# Editing a nanobody against a bacterial antibiotic biosynthesis monooxygenase

The starting design is a 115-residue nanobody that sits across helices and an adjoining loop of its target, a bacterial antibiotic biosynthesis monooxygenase. All structures and effects on binding are a prediction model's estimates, presumably reasonable but not measured.

Target sequence: MIARTWRGATRARDAEEYLAYLHATGLPGYGATPGNRGVLALRRLEGDRAEFLLVTLWDSLEAIRRFAGDDVERAVFYPEDDRFLVAREERVSHYEVVFRGEGPGS

Starting design: QVQLQESGGGLVQAGGSLRLSCAVSGIALDLLLLYWYRQAPGKQRELVAIINEDGVVYYADSAKGRFTISRDNTKNTVYLQMDNLKPEDTAVYYCNAFYGNRQYWGQGTQVTVSS

A model of the two together, with the target as the first chain:
Amino acid sequence: MIARTWRGATRARDAEEYLAYLHATGLPGYGATPGNRGVLALRRLEGDRAEFLLVTLWDSLEAIRRFAGDDVERAVFYPEDDRFLVAREERVSHYEVVFRGEGPGS
Amino acid sequence: QVQLQESGGGLVQAGGSLRLSCAVSGIALDLLLLYWYRQAPGKQRELVAIINEDGVVYYADSAKGRFTISRDNTKNTVYLQMDNLKPEDTAVYYCNAFYGNRQYWGQGTQVTVSS
């Protein structure tokens, strides 16, 4: 299992609109991609900025290629991302998931 | 080839309604994101609304509560219902399809709202 991480930031005042935009664009795309195992969209307000961290879980690099294309480390952007983002990672990070704990029961 | 064609624009009095259409050929609607934009004379093109592959919608603040985006997969067409129109809604309206990391544009349809 592979974790794919991406970081970006908006102005704090744009945080809610950006999240609504993500719900129409990137967030559903993860859950619909074969081999995706989950999505966390994390947000932290830091002064005049809202920091976003997307953590997505995948069965394999091949599953990620179906989402991101052959250069798997390149971030995927949508047409209006430039309107919202004041900072963004152009390249993502991938981590091997070496442990994933679930709560009691499953 | 993916092709887009807008229609339904025209002249309308303030408070009136129009329904714009974006007919899509070359790809099914459930494979793309469709954006409505508008551009008033002398202004930058601005986003109006989005409908995604699953039918999830997003509205810009200027459109909320007055405009409704929808789709008909059997006609492969996306609609923009515009109600309670104001003179500031006067613009050329464009549809844009995002698919395969590429954008496809229609030619636009003029909407003119008279006071």
């Amino acid at each position: 299992m592979i974790a794919r991480t991406w970081r970006g930031a908006t102005r704090a005042r744009d945080a809610e609109e950006y999240l609504a935009y993500l719900h129409a664009t990137g967030l559903p795309g993860y859950g619909a991609t074969p081999g995706n195992r989950g999505v966390l969209a994390l947000r932290r307000l830091e002064g005049d900025r809202a920091e976003f961290l997307l953590v997505t879980l995948w069965d394999s690099l091949e599953a990620i290629r179906r989402f991101a294309g052959d250069d798997v480390e390149r971030a995927v952007f949508y047409p209006e991302d430039d309107r919202f983002l004041v900072a963004r990672e152009e390249r993502v990070s991938h981590y091997e998931v070496v442990f994933r704990g679930e709560g009691p029961g499953s | 080839q993916v092709q887009l064609q807008e229609s339904g624009g025209g002249l309308v009095q303030a408070g009136g309604s129009l329904r714009l259409s974006c007919a899509v050929s070359g790809i099914a609607l459930d494979l793309l994101l469709l954006y409505w934009y508008r551009q008033a004379p002398g202004k930058q093109r601005e986003l109006v609304a989005i409908i995604n592959e699953d039918g999830v919608v997003y509205y810009a603040d200027s459109a909320k509560g007055r405009f409704t985006i929808s789709r008909d997969n059997t006609k492969n067409t996306v609609y923009l219902q515009m109600d309670n129109l104001k003179p500031e809604d006067t613009a050329v309206y464009y549809c844009n399809a995002f698919y395969g990391n590429r954008q496809y544009w229609g030619q636009g349809t003029q909407v003119t709202v008279s006071s």

Numbering is sequential along each chain, with no antibody scheme. The binder's CDR2 covers a target helix: Ile50 meets Tyr21, Asn52 and Val56 meet Ala24, and Tyr58 lies across Glu17, Ala20 and Tyr21. In CDR1, Leu33 and Tyr35 bridge that helix and the target loop carrying Tyr78 and Pro79, which CDR3 reaches through Phe98 and Gln103. Framework residues Tyr37 and Leu47 contact target Glu80, while binder Asp61 sits near the like charge of target Glu17.

Each round edits the baseline, the best design so far, and is compared with it.

## Round 1: L33M/I50L/F98M/Q103W

L33M/I50L/F98M/Q103W gives a large predicted loss and is dropped. In the baseline, these positions contact target Tyr21, Thr25, Tyr78 and Pro79. The variant cannot be placed reliably, so its contacts are unknown. Reshaping so much of the binding face may spoil the fit, but no single edit can be blamed.

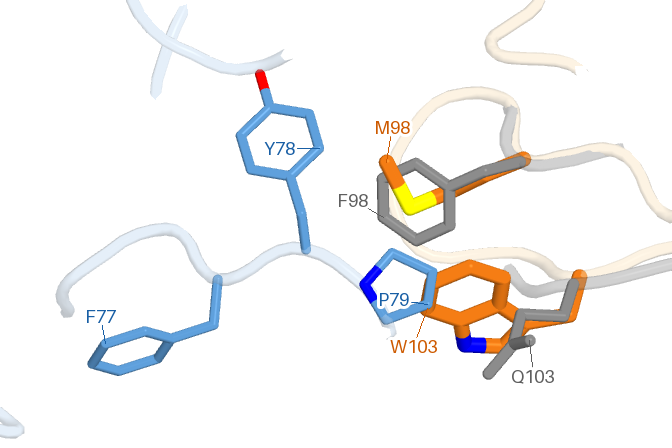
Q103W/F98M laid onto the baseline pose near target Phe77, Tyr78 and Pro79, with old side chains gray, new ones orange and target residues blue. Dashes in these pictures mark polar contacts in a single prediction; the text counts only contacts that most of the models share.

## Round 2: Y35W/Y58N

With Y35W/Y58N, the design is predicted to bind far more weakly, and the baseline stands. Binder Tyr35 and Tyr58 hydrogen-bond to target Tyr21 and Glu17, respectively. The variant's position is uncertain, but tryptophan may be too bulky beside target Pro79, and asparagine too small to cover the helix.

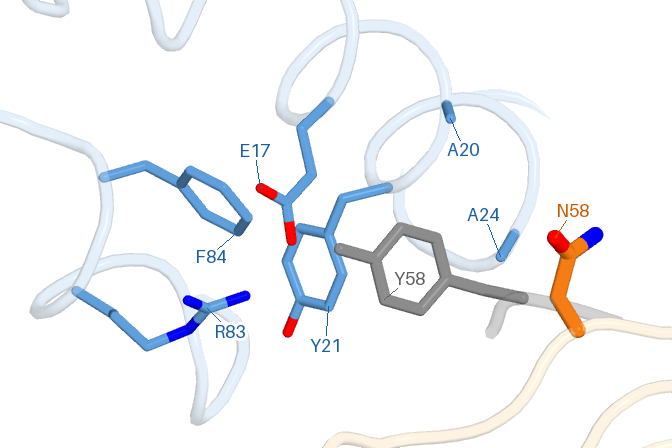
Y58N beside target Glu17, Ala20 and Tyr21.

## Round 3: N52Q/V56N

N52Q/V56N ranks far lower and is not kept. Both original residues rest against target Ala24, and binder Asn52 hydrogen-bonds to its backbone. No dependable pose emerges. The longer glutamine could overshoot that bond, while asparagine puts a polar group where valine meets a methyl.

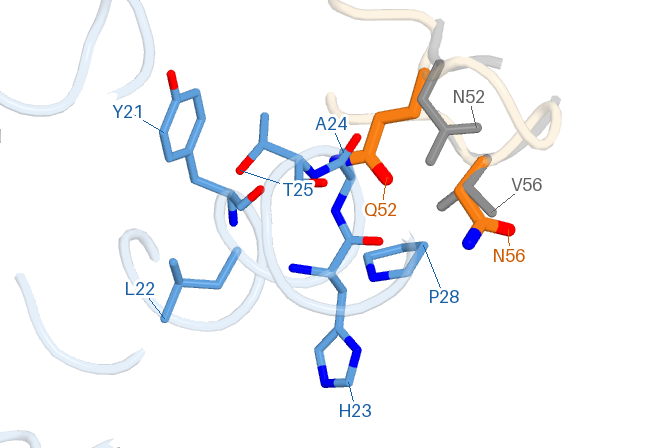
N52Q/V56N overlaid on the baseline pose near target His23, Ala24 and Thr25.

## Round 4: L33R/Y58I/F98Y/Q103L

The predicted effect of L33R/Y58I/F98Y/Q103L is strongly negative, so the baseline remains. Binder Leu33 ordinarily nestles against target Thr25 and Tyr78, where arginine might bury an unpaired charge. Isoleucine also lacks the flat face that binder Tyr58 offers the helix. Without a reliable pose, both explanations are tentative.

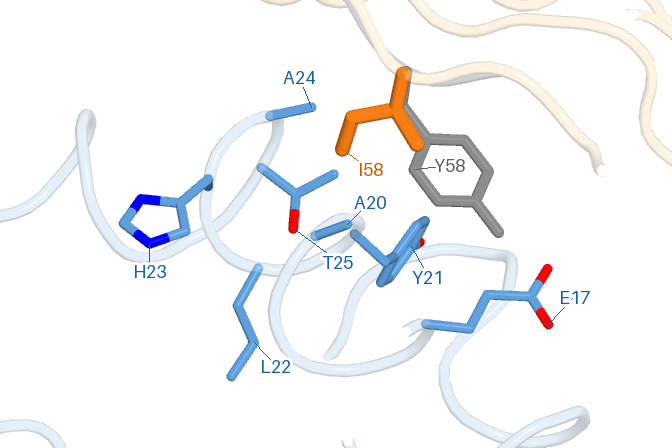
Y58I laid onto the baseline pose by target Glu17, Ala20 and Tyr21.

## Round 5: Y35Q/Y58R

Y35Q/Y58R brings a large predicted loss and is discarded. Flexible polar chains replace the rings lying against target Pro79 and Tyr21, and the binding mode becomes unclear. Arginine could in principle pair with target Glu17, but any such attraction seems insufficient to offset the lost rings.

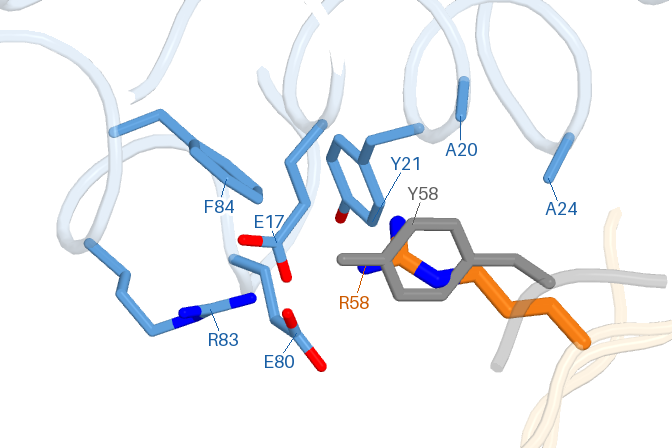
Y58R with target Glu17, Tyr21 and Glu80.

## Round 6: Y35L/V57N/F98W/Q103F

Y35L/V57N/F98W/Q103F ranks lower, leaving the baseline in place. Binder Tyr35, Phe98 and Gln103 all meet target Pro79, whereas Val57 only grazes target Ala24. The variant has no trustworthy placement. Its replacements around the proline are all hydrophobic, suggesting that shape matters there too.

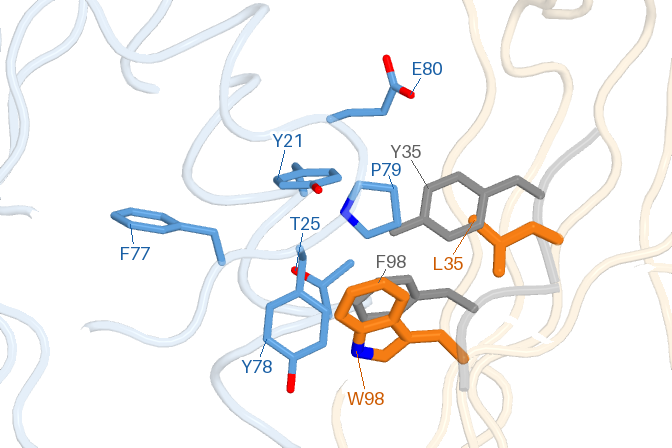
F98W/Y35L near target Tyr21, Tyr78 and Pro79.

## Round 7: L33I/I50L/D54Y/F98N

The L33I/I50L/D54Y/F98N variant is predicted to bind more weakly and is set aside. Its pose is unresolved. The first two edits are conservative, and binder Asp54 hardly reaches target Pro28. Removing the Phe98 ring from target Tyr78 and Pro79 is therefore a plausible cause, though it is not tested alone.

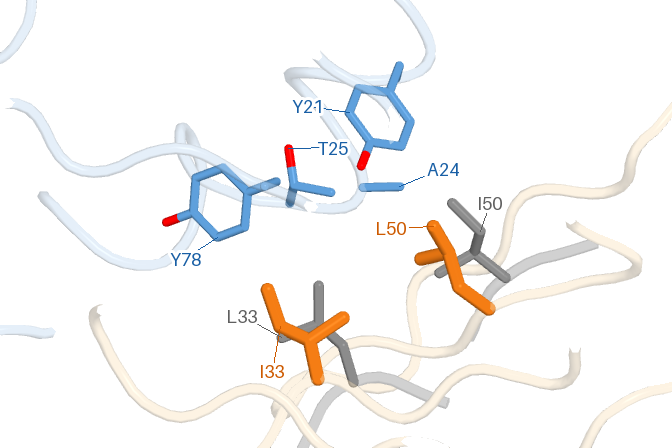
L33I/I50L beside target Tyr21, Thr25 and Tyr78.

## Round 8: N52Q/V56N/F98I/N101F

For N52Q/V56N/F98I/N101F, the predicted loss is large, and nothing carries forward. The pair from round 3 recurs, with changes to binder Phe98 and to Asn101, which skims target Phe77. The complex is again poorly defined, and the repeated pair could suffice to explain the loss.

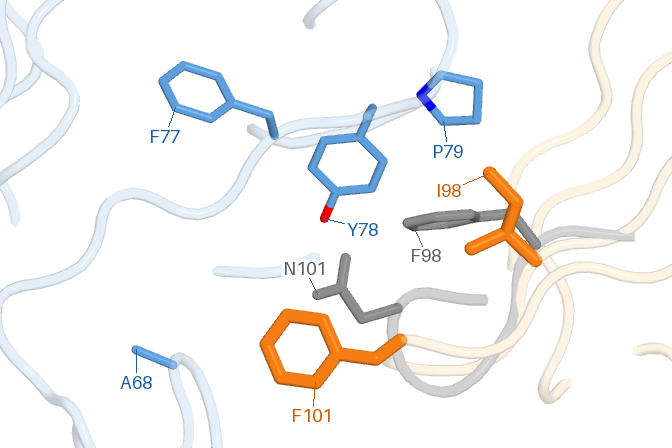
N101F/F98I overlaid on the baseline pose near target Phe77, Tyr78 and Pro79.

## Round 9: I50V/Y58Q

I50V/Y58Q ranks far lower and is rejected. Binder Ile50 and Tyr58 both press against target Tyr21. The new contacts cannot be assigned, but shortening one side chain and removing the other's ring probably leaves that tyrosine less well covered.

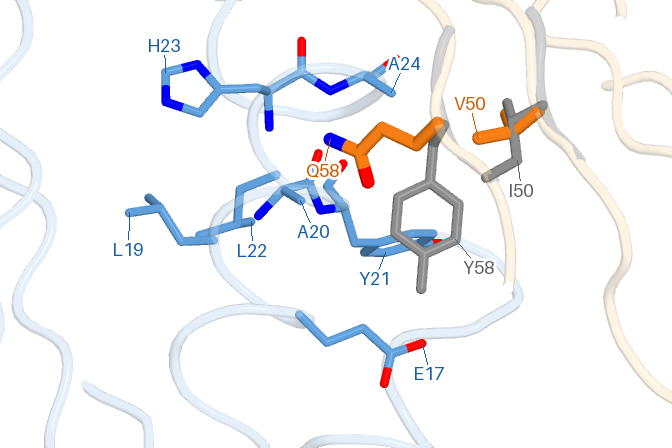
Y58Q/I50V laid onto the baseline pose by target Glu17, Ala20 and Tyr21.

## Round 10: V56M/Y58G

V56M/Y58G has a strongly negative predicted effect, so the starting design is still the baseline. Glycine removes the side chain spanning target Glu17, Ala20 and Tyr21, and methionine adds length beside target Ala24. Either could contribute, and the variant finds no convincing position.

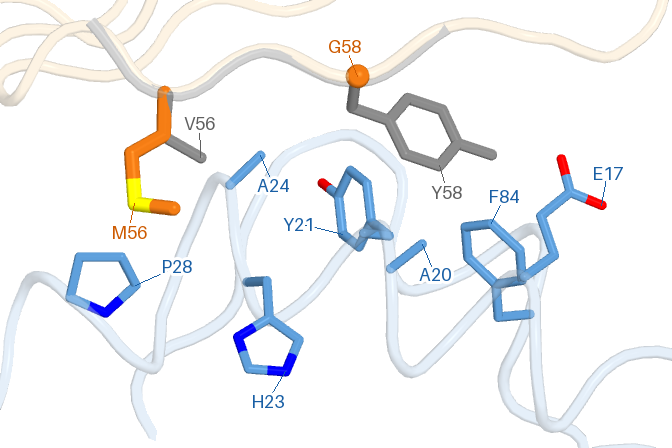
Y58G/V56M overlaid on the baseline pose near target Glu17, Tyr21 and Ala24.

## Round 11: L33I/Y35F/Y58F

With L33I/Y35F/Y58F, the design is predicted to bind more tightly and becomes the baseline. Binder Ile33 still meets target Thr25 and Tyr78, Phe35 stays against target Pro79, and Phe58 covers the same stretch of helix. The hydrogen bonds to target Tyr21 and Glu17 disappear, suggesting that the rings matter more than their hydroxyls. The contacts do not explain the gain itself.

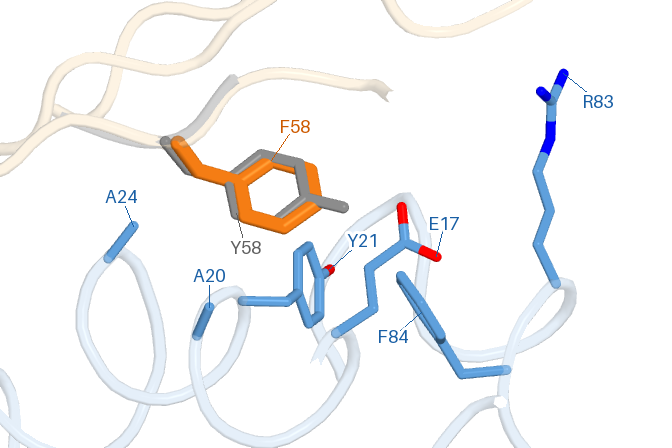
Y58F beside target Glu17, Ala20 and Tyr21.

## Round 12: F35H/I50T/N101S

F35H/I50T/N101S yields a predicted loss and is dropped. Binder His35 only brushes target Tyr21, Thr25 and Pro79, and Thr50 meets target Ala24 instead of Tyr21. Binder Ser101 gains a backbone-to-backbone hydrogen bond with target Phe67 and contact with Ala68.

Elsewhere, binder Tyr37 gives up its hydrogen bond and contact with target Glu80 and meets Pro79. Binder Asn52 moves its bond from the backbone of target Ala24 to that of His23 and reaches Pro28. Smaller, more polar residues at positions 35 and 50 may let the interface slip.

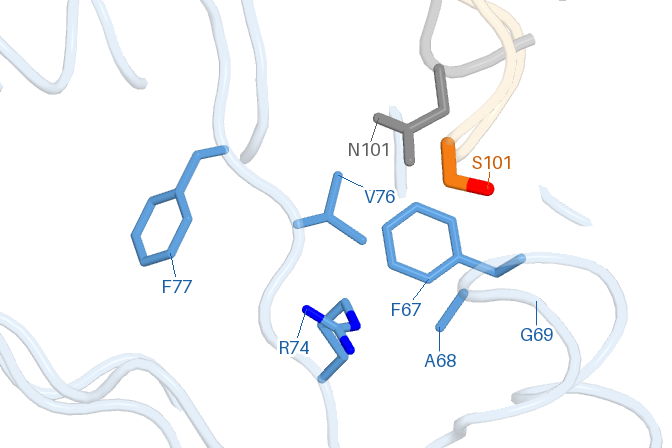
N101S with target Phe67, Ala68 and Phe77.

## Round 13: F35Y/D54F/N101G/Q103E

F35Y/D54F/N101G/Q103E ranks about level with the baseline, which is retained. Binder Tyr35 regains its hydrogen bond to target Tyr21 and touches Glu80, while Phe54 settles against target Pro28 and Ala32. Binder Gly101 makes no lasting contact, and Glu103 stays on target Pro79. The added contacts may be worth little, or the CDR3 edits may offset them.

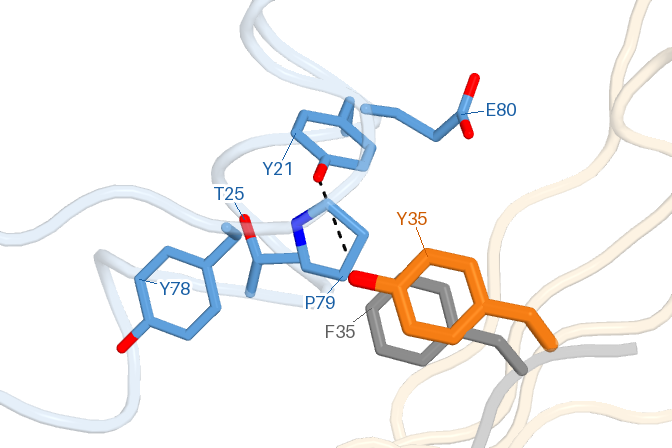
F35Y near target Tyr21, Pro79 and Glu80.

## Round 14: D54F/N101H

The predicted effect of D54F/N101H is positive, and both edits enter the baseline. Where binder Asp54 scarcely reaches target Pro28, Phe54 lies against Pro28 and Ala32, a nonpolar patch better suited to a ring than to a carboxylate. Binder position 101 trades a glancing contact with target Phe77 for equally light ones with Phe67 and Val76. The contacts point toward D54F, but it is not isolated and also appears in the neutral round 13.

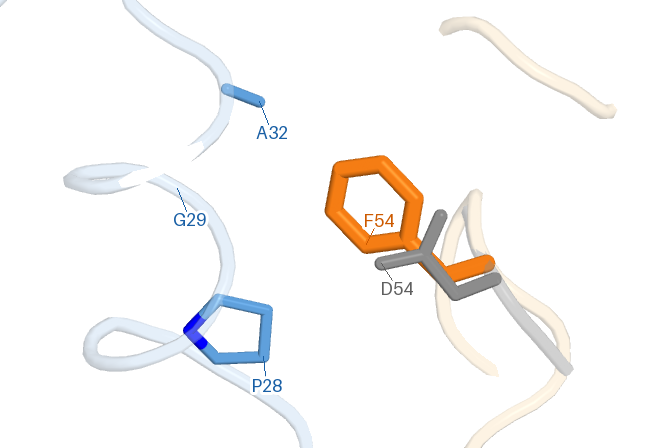
D54F beside target Pro28, Gly29 and Ala32.

## Round 15: L34M/F35Y

L34M/F35Y leaves predicted binding essentially unchanged and is not adopted. Binder position 34 has no persistent target contact with either side chain. Tyr35 rests on target Pro79 as phenylalanine does, here without a hydrogen bond, so the two rings appear roughly interchangeable.

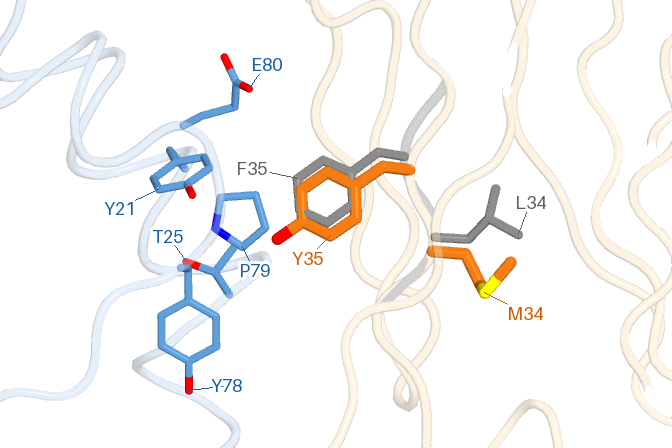
F35Y/L34M with target Tyr21, Tyr78 and Pro79.

## Round 16: L32A/F35Y/I50L/V56I

L32A/F35Y/I50L/V56I produces a predicted gain and is carried forward. Binder Tyr35 now both hydrogen-bonds to and leans against target Tyr21, while keeping Pro79. Leu50 and Ile56 preserve the contacts with target Tyr21 and Ala24, respectively, and position 32 still has no stable partner. The unedited binder His101 gains a hydrogen bond to the backbone of target Phe67. A subtly better seating could explain the gain, which belongs to the edits as a group.

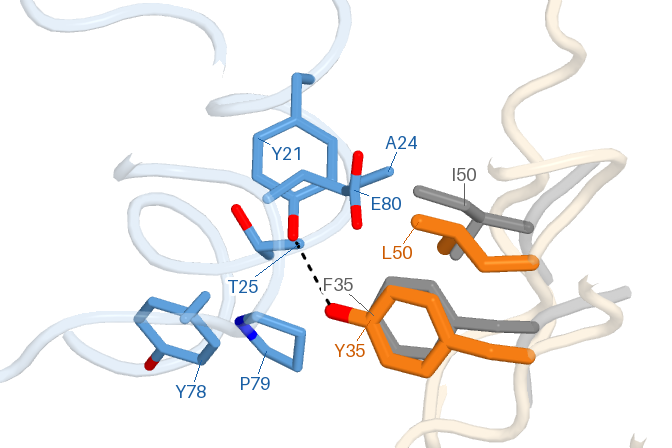
F35Y/I50L near target Tyr21, Ala24 and Pro79.

## The combined edits: L32A/L33I/I50L/D54F/V56I/Y58F/N101H

The round 16 design is the best overall. It ranks far higher than the start, and its interface is predicted with moderate confidence.

Final design: QVQLQESGGGLVQAGGSLRLSCAVSGIALDLAILYWYRQAPGKQRELVALINEFGIVFYADSAKGRFTISRDNTKNTVYLQMDNLKPEDTAVYYCNAFYGHRQYWGQGTQVTVSS

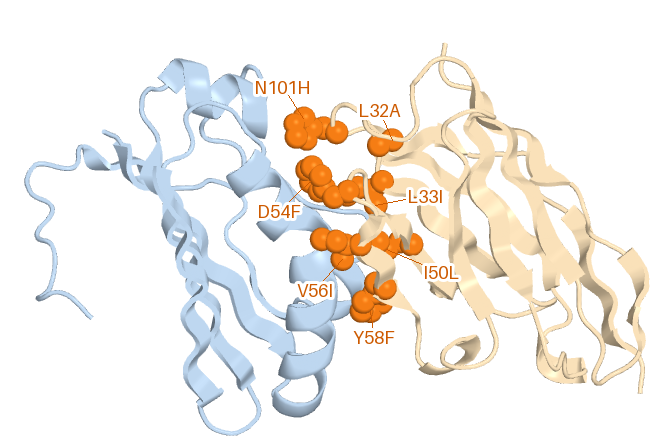
The whole final complex, with the target pale blue, the binder pale orange and side chains that differ from the start as orange spheres.

## What the target wants from a binder

The predictions favor a closely fitted, largely nonpolar face over the target helix around Tyr21 and the loop at Tyr78 and Pro79. Because edits always come in groups, preferences at single positions are inferences.

On the binder, the favored core is aromatic: phenylalanine or tyrosine at 35 and 58, and phenylalanine at 98. Leucine or isoleucine suits 33 and 50, and valine or isoleucine suits 56. L33I and I50L each appear in both losses and gains, so a losing combination does not rule out its members. At the edges, the best design places Phe54 over target Pro28 and Ala32, and His101 against target Phe67, Ala68 and Val76. It also retains the hydrogen bonds from binder Asn52 to the target Ala24 backbone and from Tyr37 to target Glu80.

The predictions disfavor combinations that remove the ring at 58, replace Phe98, put tryptophan, histidine or a nonaromatic residue at 35, shrink 50, introduce arginine at 33, or pair a longer residue at 52 with a polar one at 56. They favor conservative changes in the core, together with added nonpolar contact at its rim.